Student: Which surface of the glycine cleavage system H protein does this minibinder cover?

The target sequence is MTTYYSEEHEWVTVEGDIATVGITQHAADQLGEIVFVEQKEAGDDFEKGDEIGVIESVKAASEIYAPLDGEVVEANESLADTPGALNESPEGDAWIYKIKLADKGQLEELMDLDGYKALIG

The starting binder is SAATLIRVTRLLRATVVIIIADPGISNREKVEILENFLLILRRVGRLVLREERRGAPLHLVREVERLVREFTQFLRENIARFERLARHE

Here is the predicted structure of the unmutated complex.
């Protein structure tokens, strides 16, 4: 299992053809108290860079972008009832989507943890 | 689901009630926060329409529509109140 990061503060963990996607702890910390999550339904096809959801905090919104081309095969439905899980465990229990990848070569466009740490300073 | 949107709307309102009562949040900041909740509630409204098109039980759709209307009014009343109070700060 390998974890990749986007410039939009998404993490991506890949197992086989399925990528699990969420926001980083850094992104959750920057947002503050998260109160609402809007997710696209399973079965939608996405291109890298498409807006696939929105996370709302008390003061701000952050769009979630597709980190790779693919099909959303599962959305974490618990987030609608428990959006604060994104503050508590954004890189664990509060994953947002599972995506079936169209092209695993696109993983080369994402960064590893060291690259992400350099991005956020 | 429509049932989920009912729970979400109630949770959002409960959060706003806590924010309104918090003396550590200035009147101007309360206005900004409540205006953000109006935007969130518009997203909820769009999701309700989507659930209705998908054939969600009508009584649940009506319930969330009522909650959204009442919460929207609540937000607008409190925004106006805190705008007035902020002018005296």
């Amino acid at each position: 299992m390998t974890t990749y990061y986007s410039e939009e503060h998404e993490w991506v963990t890949v197992e086989g053809d399925i990528a699990t996607v969420g926001i980083t702890q850094h992104a959750a910390d920057q947002l503050g108290e998260i109160v609402f999550v809007e997710q696209k339904e399973a079965g939608d096809d996405f291109e890298k860079g498409d807006e696939i959801g929105v996370i709302e905090s008390v003061k701000a919104a952050s769009e979630i972008y597709a980190p790779l081309d693919g099909e959303v095969v599962e959305a974490n439905e618990s987030l609608a009832d428990t959006p604060g899980a994104l503050n508590e465990s954004p890189e664990g229990d509060a994953w947002i989507y599972k995506i079936k990848l169209a092209d695993k070569g696109q993983l080369e466009e994402l960064m590893d943890l060291d690259g992400y740490k350099a991005l956020i300073g | 689901s429509a049932a989920t949107l009912i729970r979400v709307t109630r949770l959002l309102r409960a959060t706003v009630v806590i924010i309104i009562a918090d003396p550590g949040i200035s009147n101007r900041e309360k206005v900004e926060i409540l205006e953000n909740f109006l935007l969130i509630l518009r997203r909820v409204g769009r999701l309700v329409l989507r659930e209705e098109r998908r054939g969600a039980p009508l009584h649940l759709v009506r319930e969330v529509e009522r909650l959204v209307r009442e919460f929207t009014q609540f937000l607008r009343e409190n925004i106006a109140r805190f705008e007035r109070l902020a002018r005296h700060e």

Tutor: It covers mostly strands and loops, where the target's hydrophobic Val35, Phe36 and Val58 lie among the acidic Glu33, Glu38, Glu41 and Glu56, with Asp81 on a nearby helix. The binder meets them with its first two helices. Every structure and outcome here is computed, not measured.

Student: Starting with the binder's second helix, what is the expected outcome of Arg43→His?

Tutor: Binding is likely greatly impaired relative to the start. Arg43 lies against the target's Phe36, Val54 and Glu56 and forms salt bridges with Glu38 and Glu56. The mutant has no reliable predicted placement. Histidine, shorter and mostly neutral, probably cannot supply that reach or charge.

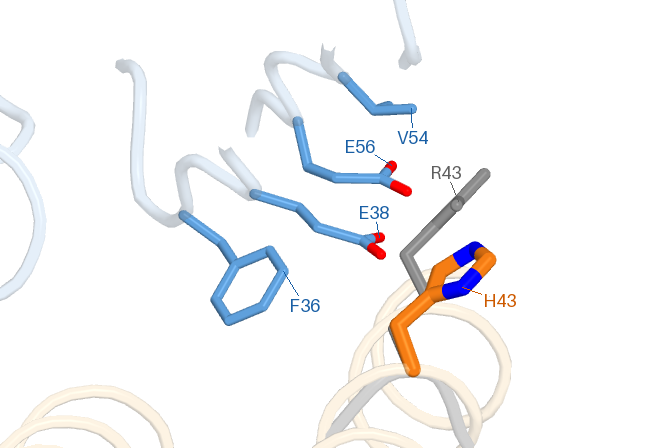
Arg43→His overlaid on the earlier pose, with the old side chain gray, the new one orange, and target Phe36, Glu38, Val54 and Glu56 blue. Here and below, any dashes link polar atoms that lie close in one sampled model; the discussion ignores those that don't recur across predictions.

Student: Were the binder to carry Leu39→Arg, how would it fare?

Tutor: Likely far better, and this mutant becomes the running best. Neither residue at this second-helix position keeps a steady contact with the target, so contacts do not explain the gain. Extra positive charge may suit the acidic surface.

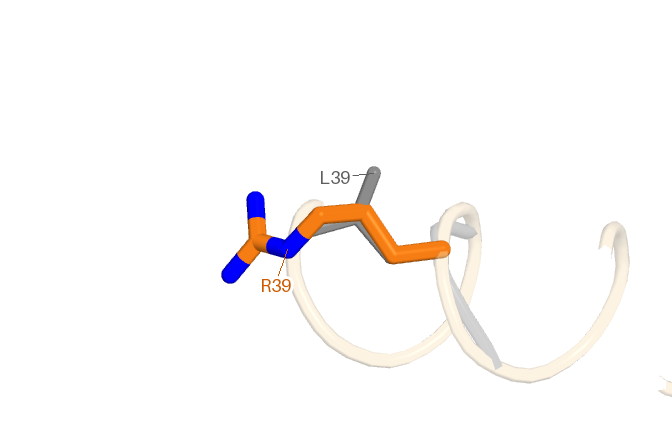
Leu39→Arg, with no target residue close enough to draw.

Student: What does Ile40→Arg do to affinity?

Tutor: It is predicted to reduce it sharply. Ile40, in the second helix, rests on the target's Phe36 and Glu56, whereas the mutant cannot be positioned with confidence. A long, charged side chain probably fits poorly where a compact hydrophobic one meets the aromatic ring.

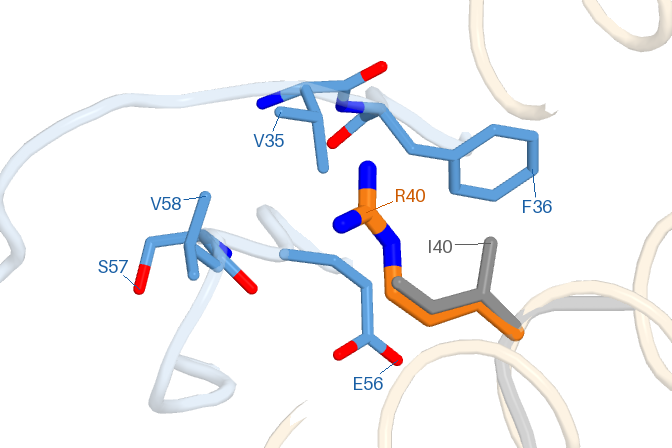
Ile40→Arg overlaid on the earlier pose, with target Val35, Phe36, Glu56, Ser57 and Val58.

Student: What should I expect from Thr4→Tyr?

Tutor: Likely much weaker binding than the running best. Thr4, early in the first helix, only grazes the target's Ala80 and Asp81. With tyrosine, the binding arrangement becomes uncertain, perhaps because the ring needs more room than this edge offers.

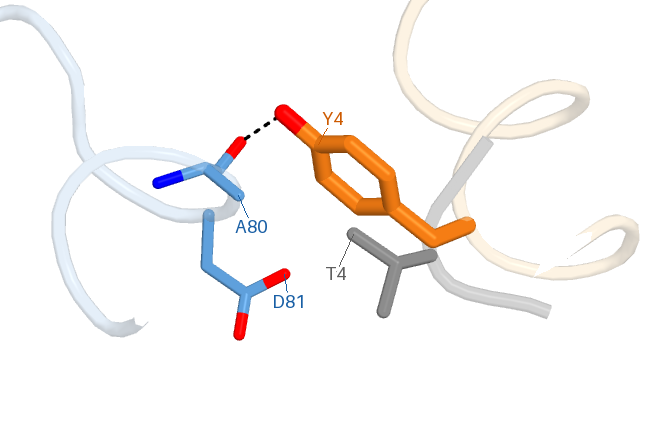
Thr4→Tyr beside target Ala80 and Asp81.

Student: How would Ala3→Arg/Ile18→Arg fare?

Tutor: Likely better, and both first-helix mutations join Arg39 in the running best. Position 3 has no lasting target contact before or after. Ile18 has none either, but Arg18 forms a salt bridge with the target's Glu33. That pairing plausibly helps, although this mutant cannot separate the two mutations.

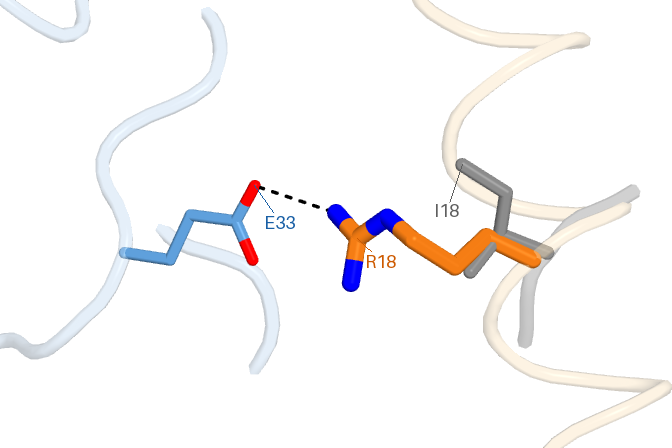
Ile18→Arg beside target Glu33.

Student: Does Leu49→Glu change affinity?

Tutor: It is predicted to leave it about the same, so Leu49 stays. Neither side chain engages the target steadily, which may be why this second-helix position tolerates a negative charge.

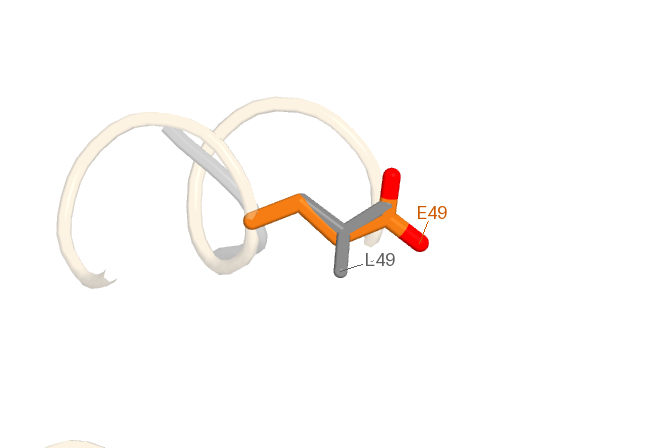
Leu49→Glu, with no target residue near enough to show.

Student: What is the expected outcome of Asn36→His/Ala86→Val?

Tutor: Likely comparable to the running best, and neither is kept. In the second helix, Asn36 hydrogen bonds to the backbone of the target's Ser57 and Val58. Histidine keeps the Ser57 bond, bonds to Glu56, and leans on Lys59 and Ala60, possibly an even exchange. Binder position 86, in the third helix, makes no steady contact either way.

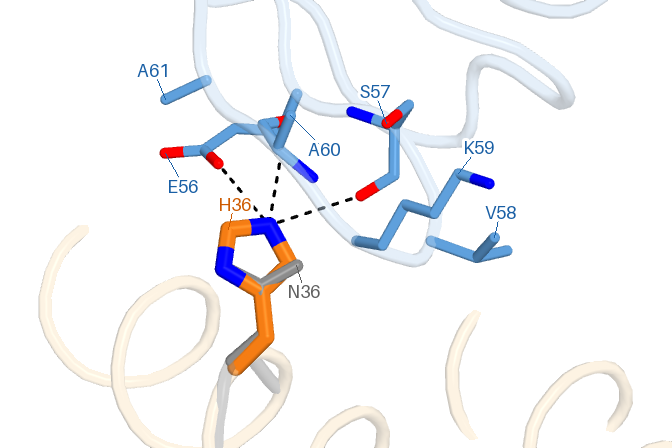
Asn36→His among target Glu56, Ser57, Val58, Lys59, Ala60 and Ala61.

Student: Were the binder to carry Ile33→Trp, how would it compare?

Tutor: Likely on par, so Ile33 stays. This second-helix residue sits against the target's Val58, and tryptophan keeps that contact while reaching Lys59. Elsewhere, binder Leu12 gains contact with the target's Phe36 and binder Leu47 loses it. There seems to be room for bulk but little reward.

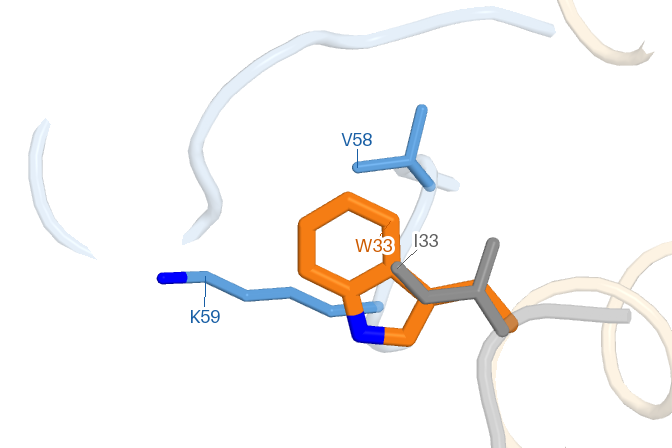
Ile33→Trp beside target Val58 and Lys59.

Student: What does Thr15→Leu do to affinity?

Tutor: Predicted affinity falls steeply. Thr15, in the first helix, brushes the target's Glu33, Val35 and Val58. Leucine settles against Val35, but binder Phe37 loses Val35 and binder Ile19 loses Val58. New contacts from binder Thr4 to Ala80 and binder Arg50 to Glu41 do not compensate. The larger side chain may wedge its neighbours off the hydrophobic patch.

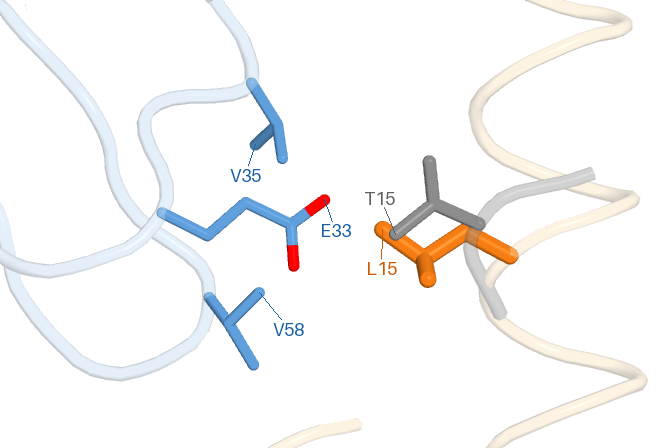
Thr15→Leu with target Glu33, Val35 and Val58.

Student: What outcome is expected for Ile19→Thr/Arg54→Lys?

Tutor: Binding is likely greatly impaired. Ile19, in the first helix, touches the target's Val58, and threonine gives that up. In the second helix, lysine preserves Arg54's salt bridge with the target's Glu41. Lost hydrophobic packing is the more obvious suspect, but neither mutation appears alone.

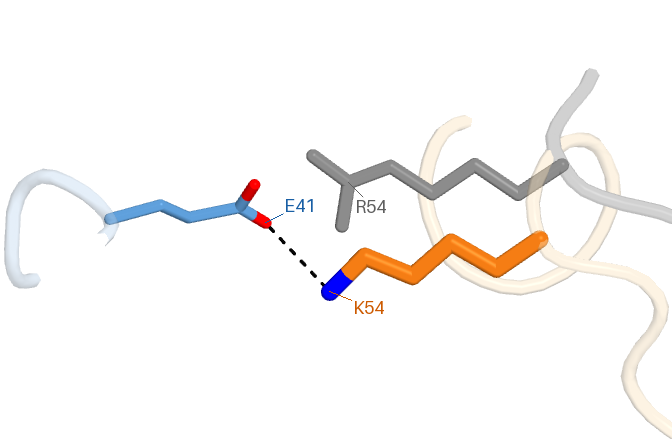
Arg54→Lys beside target Glu41.

Student: How would the binder fare with Arg50→Gly?

Tutor: Likely on par with the running best, which keeps Arg50. Glycine removes a salt bridge from the second helix to the target's Glu41. That bridge seems dispensable, perhaps because binder Arg54 pairs with the same glutamate.

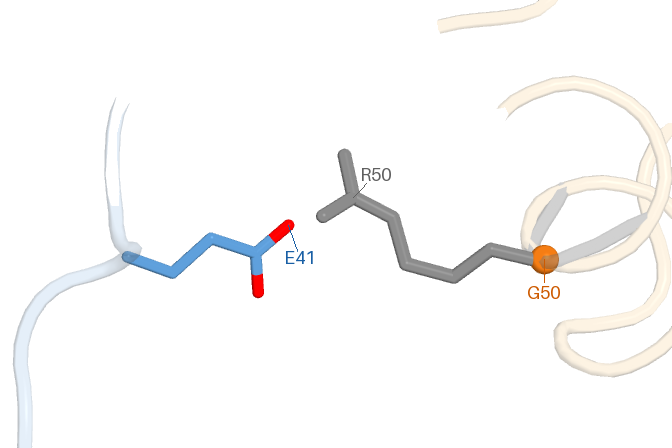
Arg50→Gly beside target Glu41.

Student: How does Leu11→Asn affect affinity?

Tutor: It is predicted to raise it, and Asn11 enters the running best. Before and after, this first-helix position only skims the target's Asp81, so the contacts leave the gain unexplained. A small polar side chain might be more comfortable beside that acid.

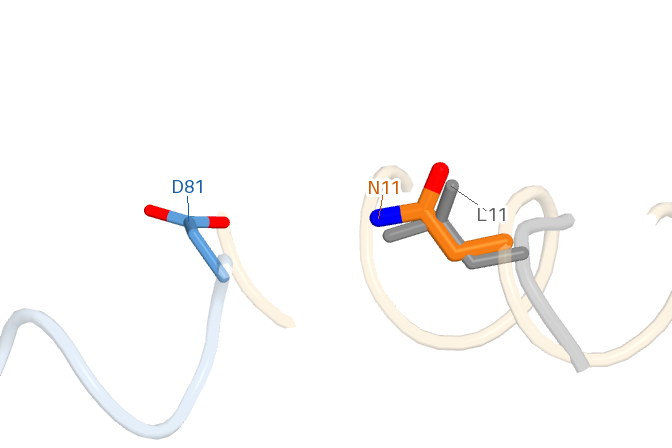
Leu11→Asn beside target Asp81.

Student: What is the expected result of Arg18→Tyr?

Tutor: Binding is likely impaired, so Arg18 stays. Tyrosine loses the salt bridge with the target's Glu33 and finds no steady replacement. This single mutation supports the idea that the charge pair contributes.

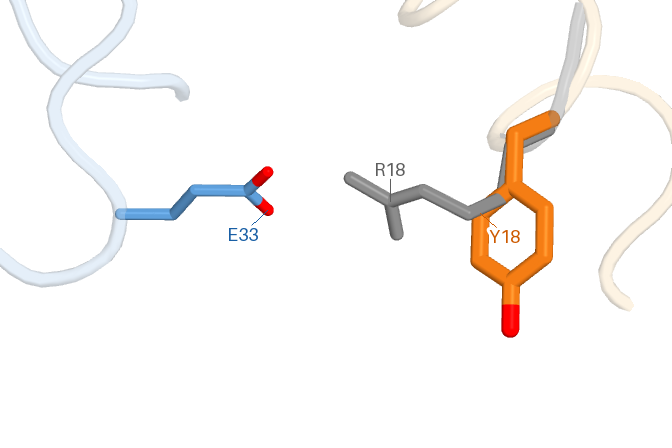
Arg18→Tyr beside target Glu33.

Student: Were the binder to carry Ile33→Gln/Ile40→Glu, how would it do?

Tutor: Likely far worse. Ile33 covers the target's Val58, and Ile40 its Phe36 and Glu56, while the mutant finds no dependable placement. Both mutations put polar groups against hydrophobic surface, and Glu40 may also repel Glu56, but their shares cannot be separated.

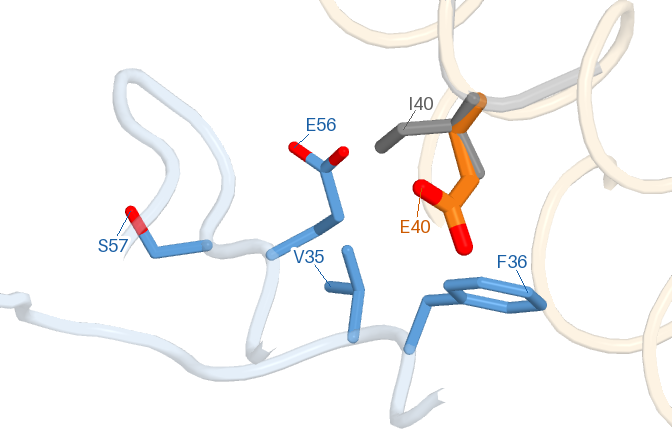
Ile40→Glu overlaid on the earlier pose, with target Val35, Phe36, Glu56 and Ser57.

Student: What does Val8→Trp/Phe37→Met do to affinity?

Tutor: It is predicted to reduce it greatly. In the first helix, Val8 meets the target's Phe36, and tryptophan keeps that contact and adds Val37. In the second, Phe37 spans the target's Val35 and Val58, but methionine holds only Val58. Crowding by tryptophan, loss of the phenyl ring, or both could be responsible.

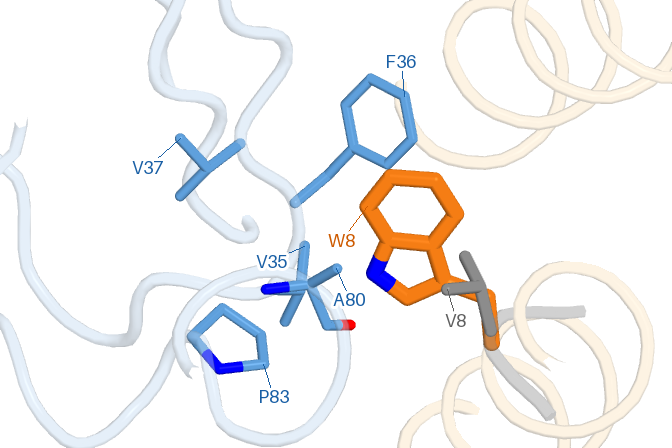
Val8→Trp with target Val35, Phe36, Val37, Ala80 and Pro83.

Student: What should I expect from Ile40→Arg on the present running best?

Tutor: Binding is again likely greatly impaired. This time arginine is modelled against the target's Val35 and Glu56, with a salt bridge to Glu56 and a hydrogen bond to the Ser57 backbone, but without isoleucine's Phe36 contact. Binder Asn36 trades its backbone bonds to Ser57 and Val58 for one to Lys59, binder Phe37 loses Val35, and binder Thr4 gains Ala80. The new salt bridge apparently cannot repay the disturbance around it.

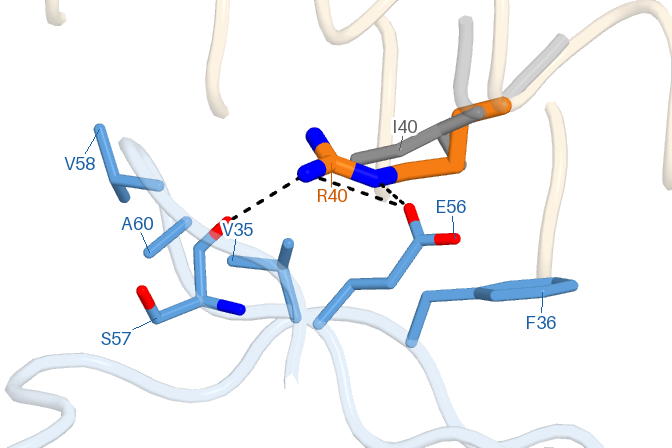
Ile40→Arg with target Val35, Phe36, Glu56, Ser57, Val58 and Ala60.

Student: How would Leu12→Phe/Arg43→Ile fare?

Tutor: Likely far worse. In the first helix, phenylalanine keeps Leu12's contact with the target's Val35 and adds Phe36. Ile43 retains only Phe36, giving up Val54 and the salt bridges to Glu38 and Glu56. Binder Arg50 also loses its bridge to Glu41, while binder Thr4 gains Ala80. Losing Arg43 is a plausible cause, given the histidine mutant, though Phe12 may contribute.

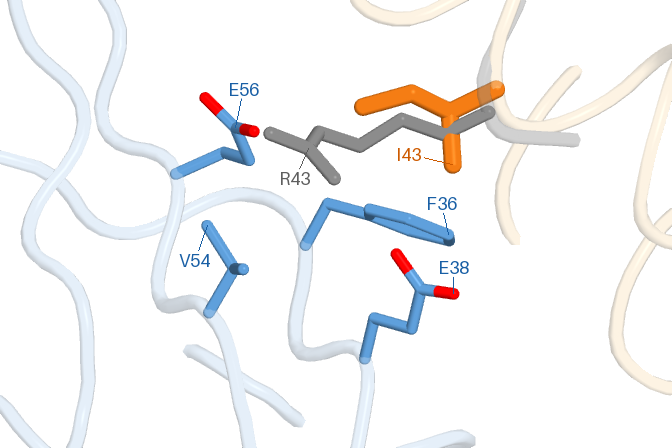
Arg43→Ile with target Phe36, Glu38, Val54 and Glu56.

Student: Which design comes out best overall?

Tutor: The one carrying Ala3→Arg/Leu11→Asn/Ile18→Arg/Leu39→Arg. It is predicted to bind far better than the start, and its interface is modelled with confidence.

Its sequence is SARTLIRVTRNLRATVVRIIADPGISNREKVEILENFLRILRRVGRLVLREERRGAPLHLVREVERLVREFTQFLRENIARFERLARHE

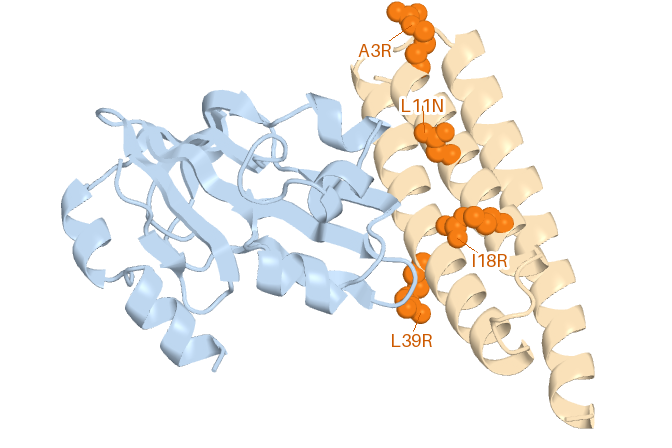
The final complex, with the target pale blue, the binder pale orange, and side chains that differ from the start as orange spheres.

Student: So what does this target want from a binder?

Tutor: The predictions favor a closely fitted hydrophobic centre bordered by positive charge. Binder Val8, Ile40, Val44 and Leu47 cover the target's Phe36, while binder Leu12, Ile19, Ile33 and Phe37 cover its Val35 and Val58 patch. Position 36 suits a side chain that can hydrogen bond to the target's backbone.

Around that centre, binder arginines meet target acids: Arg43 with Glu38 and Glu56, Arg18 with Glu33, Arg7 with Asp81, Arg46 with Glu38, and Arg50 and Arg54 with Glu41. The case is strongest for Arg43 and Arg18, whereas Arg50 appears expendable. Arg39 and Asn11 are also favored, despite little or no direct contact.

The predictions argue against charge at binder position 40, bulkier residues in place of Thr4 or Thr15, and replacing Arg43 or Arg18. They also disfavor mutants that gain a new contact while giving up existing packing on the target's Val35 or Val58.